Engineer: The target is an Ecp2 effector protein domain-containing protein from Aspergillus, and the binder is a 76-residue minibinder.

Target sequence: MKAATVISALAIATGATAAGVQCGQQYAPVSNIKNCINFLKDKGTADCEVGGGNGGFCKDGSAVILGHGVRKTNCQNIAAAAEAILGQCTNADGKSAGGRSTIGGNENIYITVERA

Starting binder: QVVYDKSFEFVRRAYNKHLKLSRSKRKALLRRLFRAFIKAQGFGLSPKETEDLFQRLFAKAEFIAKGPGGFLSINQ

Here is the predicted structure of the unmutated complex.
Amino acid sequence: MKAATVISALAIATGATAAGVQCGQQYAPVSNIKNCINFLKDKGTADCEVGGGNGGFCKDGSAVILGHGVRKTNCQNIAAAAEAILGQCTNADGKSAGGRSTIGGNENIYITVERA
Amino acid sequence: QVVYDKSFEFVRRAYNKHLKLSRSKRKALLRRLFRAFIKAQGFGLSPKETEDLFQRLFAKAEFIAKGPGGFLSINQ
Repeated sequence: MKAATVISALAIATGATAAGVQCGQQYAPVSNIKNCINFLKDKGTADCEVGGGNGGFCKDGSAVILGHGVRKTNCQNIAAAAEAILGQCTNADGKSAGGRSTIGGNENIYITVERA
Repeated sequence: QVVYDKSFEFVRRAYNKHLKLSRSKRKALLRRLFRAFIKAQGFGLSPKETEDLFQRLFAKAEFIAKGPGGFLSINQ
């Protein structure tokens, strides 16, 4: 079913554009994502880190922000990546969003915004 | 995506079912169960794709299980 609905228009709006953003299908409420972004921004230049290269940076309600390959970086970098996902991957009614965004220039280091 | 959603449902349920095991034993058990699940579902993932997906889903399930929702540890 899902494969039959893979529509060419999605390829145009993919998060794999020059910004390193790919939109996902695990959409979470925008309000929860924004709370996470504000939390991360309030840390300023403090470092955010998770062990093992995979882990979580924030959970609020039905949203999580997860790191993949990310060990230690300024929390603002994670917030900026999540904002990029909101900017490109929010649905038309503005209420849900999800996807992944690289941090810096390394394609193997990225965060995801997903439904918890 | 049906593959991701079904896989996470499986991993999350299995994670919460084996909370009494140490993390290393829990992860090893779930890896074996997940490999069997992927094969039984017929998702057609390679061994590398299966392991990569498992690592992501295990980390997600673990993070969600760490207690009350909300803003989380920054310096772990």

How does the starting design sit?

Analyst: Every structure and binding effect here is computed, with nothing measured in a lab. The binder's third helix lies across the target's strands. There, binder Phe63 rests on target Gly56, Cys58, Lys59, Val64 and Leu66, while binder Arg56 and Lys60 form salt bridges with target Glu114. From the first helix, Tyr4 and Asp5 hydrogen-bond to target Glu114 and Gln26, respectively. The binder's C-terminal loop extends past target Lys59 toward Phe39.

Engineer: What does F63L do to that cluster of contacts around target Gly56 and Val64?

Analyst: It is predicted to diminish binding sharply. The mutant cannot be placed reliably, so its contacts are unknown. Leucine is still hydrophobic, but probably cannot cover the flat surface over the target's glycine as a ring does.

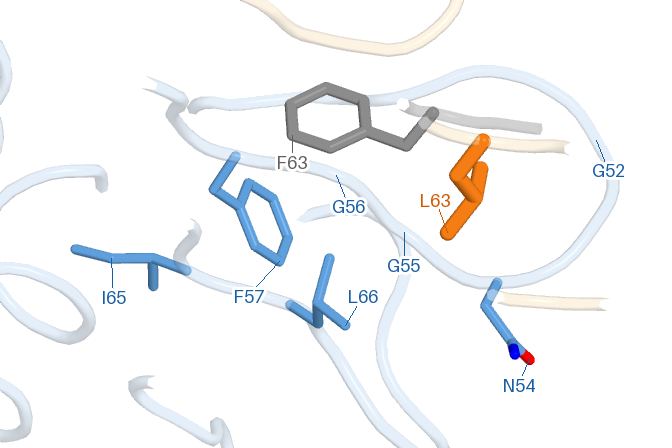
F63L near target Gly56, Phe57 and Leu66, with the old side chain gray, the new one orange and target residues blue. In every panel, a dashed line is a polar contact in that particular model; some don't hold up in repeat predictions, and the text doesn't count them.

Engineer: Binder Phe71, in the loop, touches target Asn35, Cys36, Phe39 and Cys58. What about F71S?

Analyst: Predicted affinity is about the same, and the start remains the running best. Serine only grazes target Cys58, Lys59 and Asp60, suggesting that the ring's packing adds little overall.

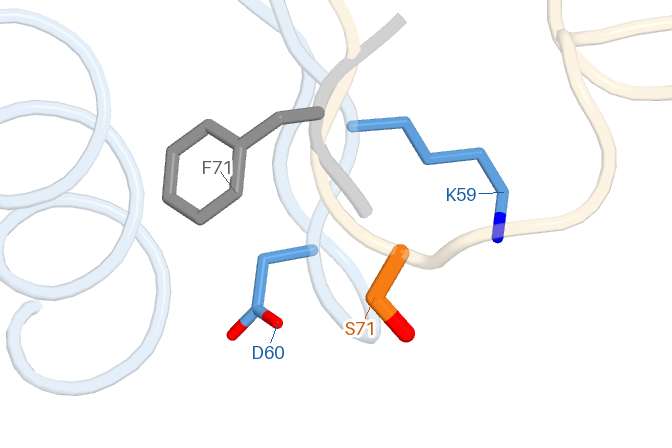
F71S beside target Lys59 and Asp60, with the old binder laid onto the new pose.

Engineer: Binder Ile64, in the third helix, meets target Ala116, and Asn75 in the binder's loop brushes target Asp47 and Glu49. How do I64W and N75K fare together?

Analyst: They bring a large predicted loss and leave the binding position uncertain. Tryptophan may be too bulky beside the target's end, but its effect cannot be separated from that of the added charge.

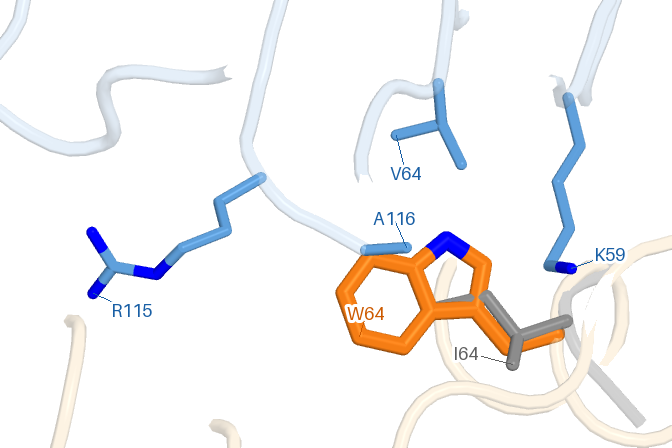
I64W laid onto the earlier pose, near target Lys59, Val64, Arg115 and Ala116.

Engineer: And F71Q, replacing the ring that lies against target Cys36 and Phe39?

Analyst: It is predicted to be harmless, with no clear gain, and is not kept. Glutamine finds no lasting target contact. With both polar replacements tolerated, this position seems not to need an aromatic group.

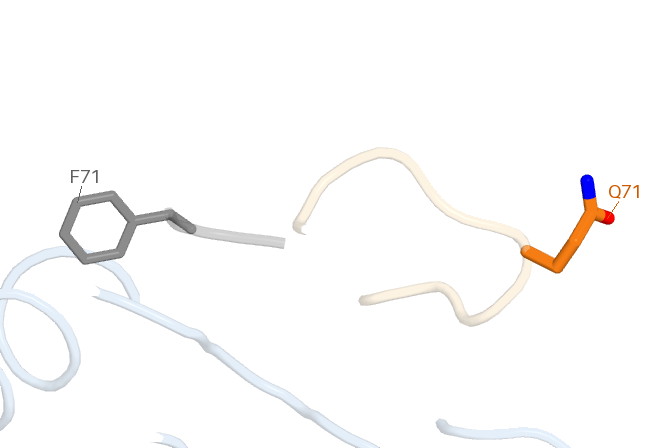
F71Q, with the old binder laid onto the new pose and no target residue close enough to draw.

Engineer: Besides pairing with target Glu114, binder Arg56 touches target His68, while binder Lys60 touches target Leu66 and hydrogen-bonds to Gln26 and the Arg115 backbone. What happens with R56S plus K60N?

Analyst: Predicted affinity falls steeply, and no dependable arrangement emerges. Short, neutral side chains cannot make either salt bridge, which plausibly matters, though each mutation's share is unknown.

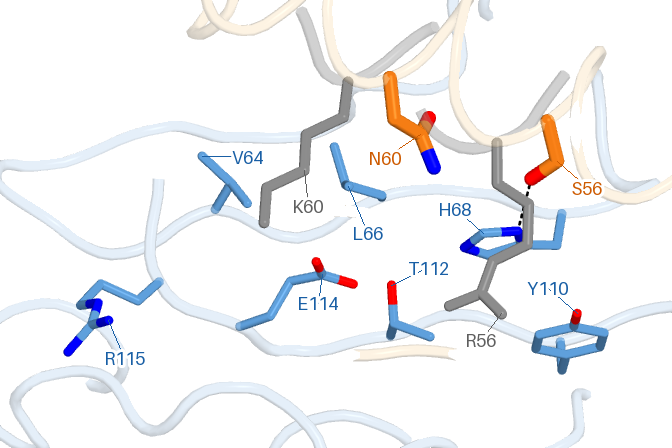
R56S and K60N with target Leu66, His68, Glu114 and Arg115.

Engineer: Suppose only the lysine facing target Glu114 and Arg115 changes, as K60Q?

Analyst: That mutant is predicted to bind more weakly. Its contacts are unresolved, but glutamine can donate hydrogen bonds, so the missing charge or shorter reach is the likelier problem.

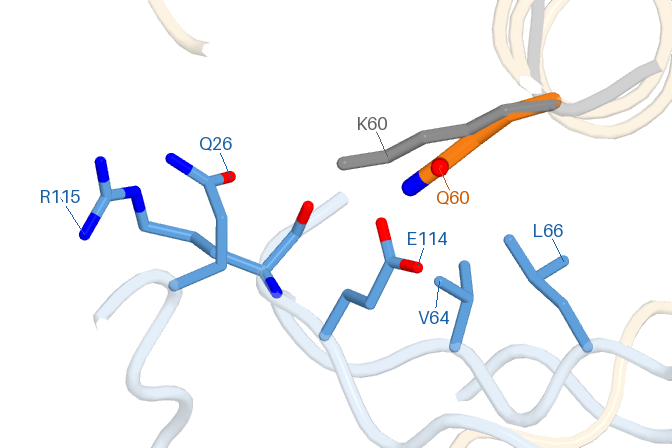
K60Q laid onto the earlier pose, near target Gln26, Glu114 and Arg115.

Engineer: Binder Ala59 sits in the third helix against target Asn54. What does A59L give?

Analyst: A predicted loss, with no trustworthy placement. The helix may lie too close to the target's strand here to accommodate leucine.

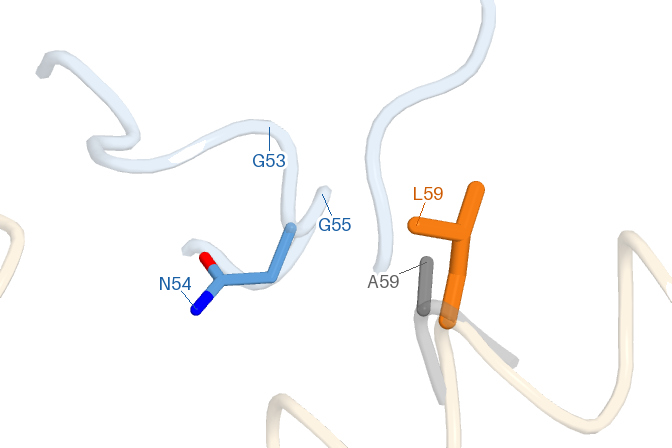
A59L beside target Gly53, Asn54 and Gly55.

Engineer: What about K60R with I64S, changing the partners of target Glu114 and Ala116?

Analyst: The pair is predicted to be very harmful, and the geometry is uncertain. Arginine keeps the charge but changes its shape, while serine removes hydrophobic surface. Either or both could be responsible.

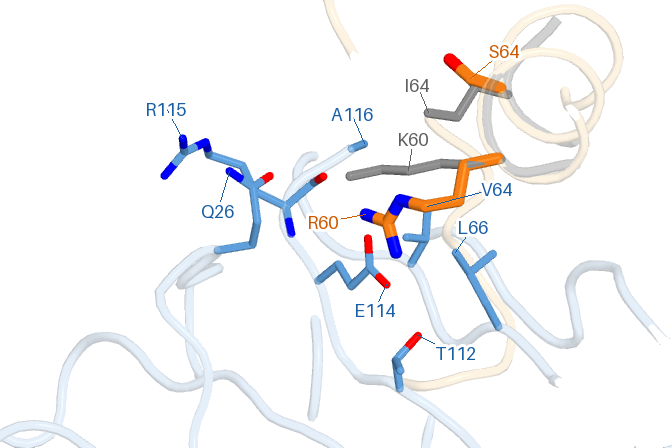
K60R and I64S laid onto the earlier pose, near target Leu66, Glu114 and Ala116.

Engineer: Binder Gln1 leans on target Gln25, while Gly67 in the binder's loop has no steady partner. How does Q1D with G67N compare?

Analyst: Predicted affinity rises, making this the running best, with both mutations carried forward. Binder Asp1 hardly reaches target Gln25, and binder Asn67 makes a backbone hydrogen bond to target Lys59. The binder also shifts: its Leu72 gains packing on target Cys36 and Asp60, while its Phe71 leaves target Phe39. A better-seated loop could explain the gain, but neither mutation can be credited alone.

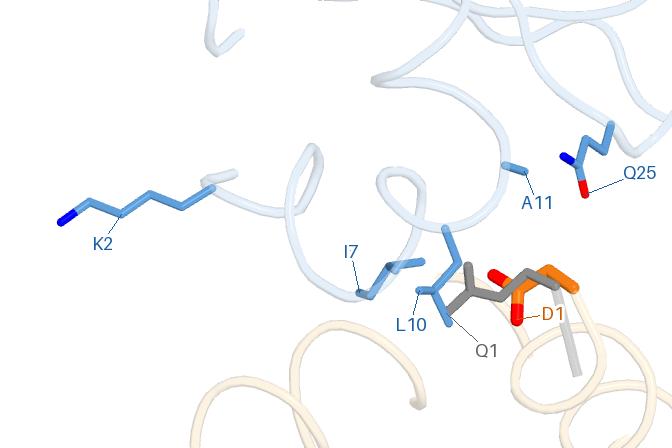
Q1D with target Ile7, Leu10, Ala11 and Gln25.

Engineer: Now binder Asp1 skims target Gln25, and binder Ile64 contacts target Lys59 and Ala116. What follows from D1W and I64W?

Analyst: The mutant is predicted to bind far more weakly and has no clear docking position. Both pairs containing I64W fare badly, which casts suspicion on bulk there without isolating it.

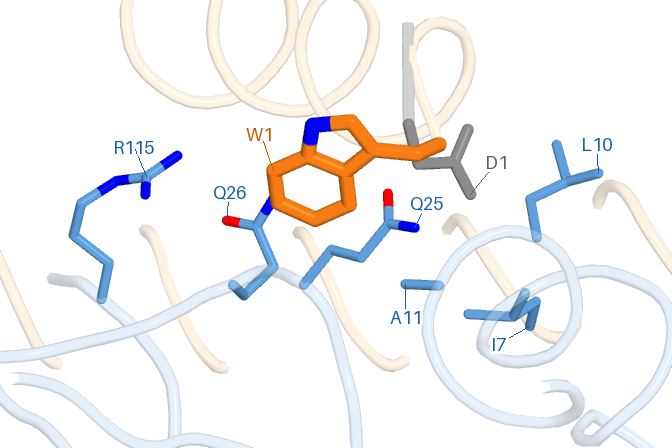
D1W laid onto the earlier pose, near target Ile7, Leu10, Gln25 and Gln26.

Engineer: And R56H, at the arginine that touches target His68 and forms a salt bridge with Glu114?

Analyst: It is predicted to boost binding and joins the running best. Histidine hydrogen-bonds to target Glu114 and settles against Leu10 in a target helix. A salt bridge appears unnecessary here, perhaps because a compact ring can serve both a polar and a nonpolar neighbor.

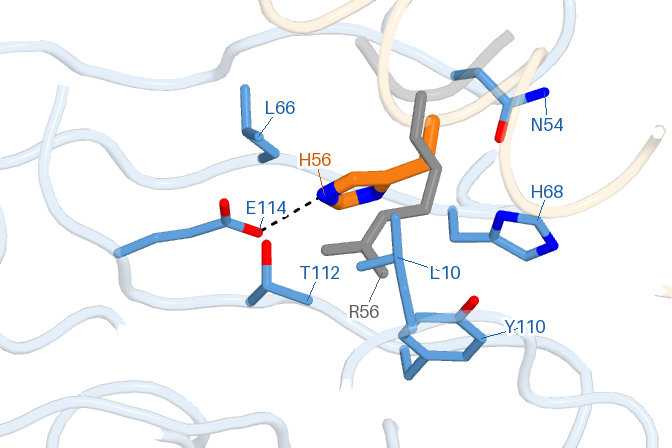
R56H among target Leu10, His68, Thr112 and Glu114.

Engineer: Binder Lys60 now lies along target Leu66, Glu114 and Ala116, keeping its salt bridge and its bond to the target's Arg115 backbone. What does K60M do?

Analyst: Predicted affinity falls a long way, with no reliable structure to inspect. Methionine resembles lysine's hydrocarbon stem but lacks its charged tip, so packing alone seems insufficient.

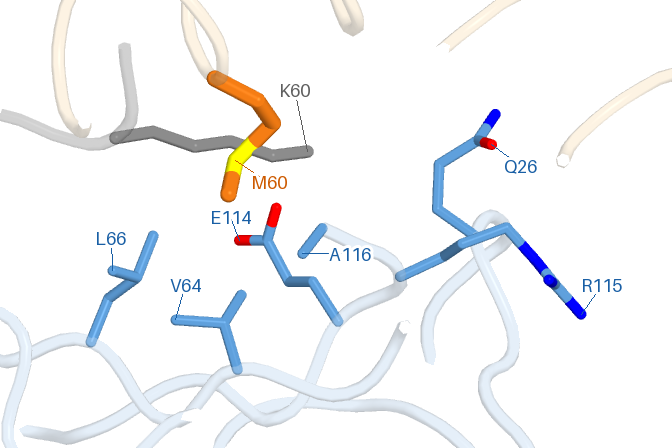
K60M with target Leu66, Glu114, Arg115 and Ala116.

Engineer: Binder Phe63 still covers target Gly56, Cys58, Lys59 and Val64. How about F63Q?

Analyst: The predicted loss is large, and the new contacts cannot be assigned. A flexible, polar amide is probably a poor substitute for a ring on this largely nonpolar patch.

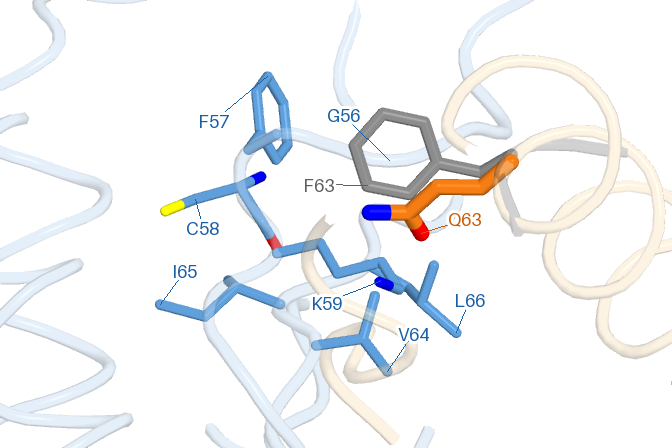
F63Q laid onto the earlier pose, over target Gly56, Cys58, Lys59 and Val64.

Engineer: What does K60R do on its own, opposite target Glu114 and the Arg115 backbone?

Analyst: It is predicted to diminish binding greatly, leaving the placement in doubt. Positive charge alone is apparently not enough. Lysine's small ammonium group may fit between those partners in a way arginine's broad guanidinium cannot.

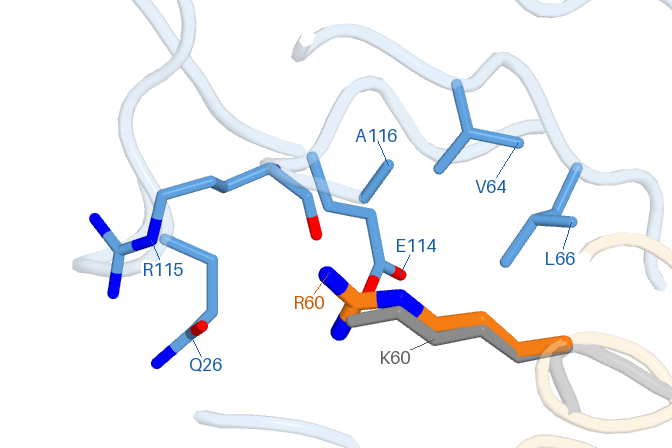
K60R laid onto the earlier pose, near target Gln26, Glu114 and Arg115.

Engineer: And F63V, at the ring over target Gly56 and Val64?

Analyst: This mutant is predicted to bind much more weakly, with no settled position. Valine is small and less suited to a helix. Taken with leucine and glutamine, it suggests that the patch needs a broad, flat face.

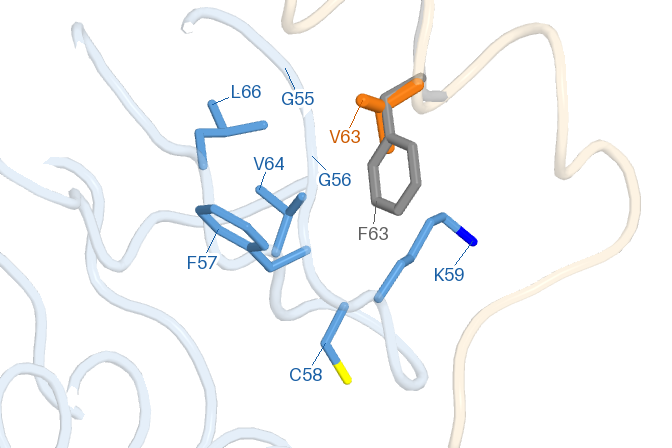
F63V laid onto the earlier pose, over target Gly56, Cys58 and Val64.

Engineer: What about A59Y, where the binder's alanine meets target Asn54?

Analyst: Predicted affinity falls. Tyrosine still touches target Asn54, so the contacts do not explain the drop. Since leucine also loses ground, a preference for a small residue is a reasonable inference.

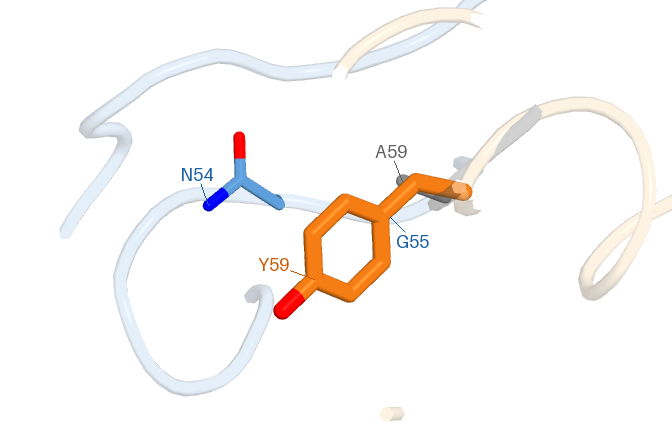
A59Y beside target Asn54 and Gly55.

Engineer: In the running best, the loop's Ile74 rests on target Phe39. How does I74Y fare?

Analyst: It is predicted to be harmful. Tyrosine holds no consistent contact with the target, so the longer side chain probably gives up a useful hydrophobic contact without replacing it.

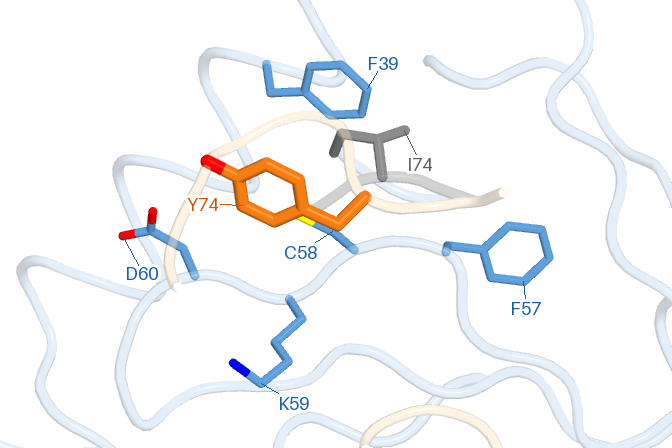
I74Y with target Phe39, Phe57 and Cys58.

Engineer: Leu72 in that loop touches target Cys36, Phe39 and Asp60, with a backbone hydrogen bond to Asp60. What does L72P do?

Analyst: It brings a large predicted gain and is kept. Proline nestles against target Cys58 and Lys59, replacing leucine's contacts, hydrogen bond included. Its ring restricts the backbone and may hold the loop in a shape that suits this strand.

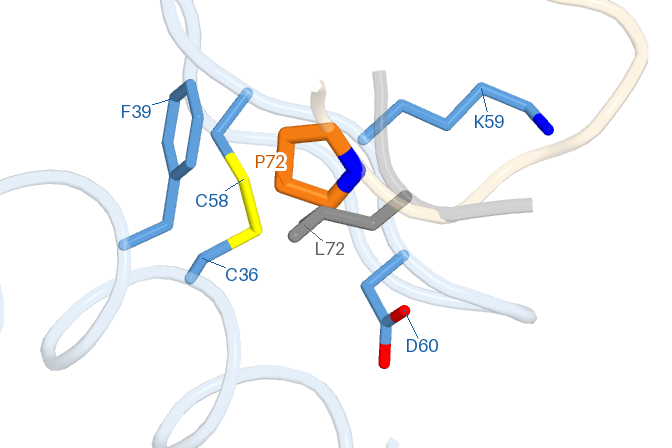
L72P with target Cys36, Phe39, Cys58, Lys59 and Asp60.

Engineer: Which design is best overall?

Analyst: The one carrying Q1D, R56H, G67N and L72P. It is predicted to bind far more tightly than the start, and its interface is modelled with confidence.

Final binder: DVVYDKSFEFVRRAYNKHLKLSRSKRKALLRRLFRAFIKAQGFGLSPKETEDLFQHLFAKAEFIAKNPGGFPSINQ

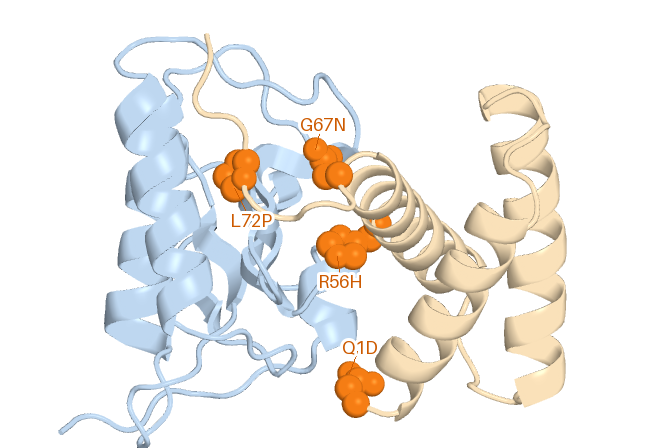
The whole final complex, with the target pale blue, the binder pale orange and side chains that differ from the start as orange spheres.

Engineer: What does this target want from a binder?

Analyst: The predictions favor two anchors on the binder's third helix. One is phenylalanine at 63, over target Gly56 through Lys59 and Val64. The other is lysine at 60, linking target Glu114 and the Arg115 backbone. Around them, they favor histidine at 56, which in the final complex bonds to target Glu114 and touches Ala13, and a small residue at 59. Isoleucine is the safer choice at 64, although that evidence comes only from paired mutations.

In the binder's loop, they favor proline at 72 against the target's strand and isoleucine at 74 against target Phe39, while position 71 tolerates polar residues, at least in the starting design. Binder Asp1 and Asn67 are favored as a pair, ending up at target Ala9 and Lys59, respectively. The predictions argue against bulk at binder position 59, tyrosine at 74, losing the ring at 63, and replacing Lys60, even with arginine.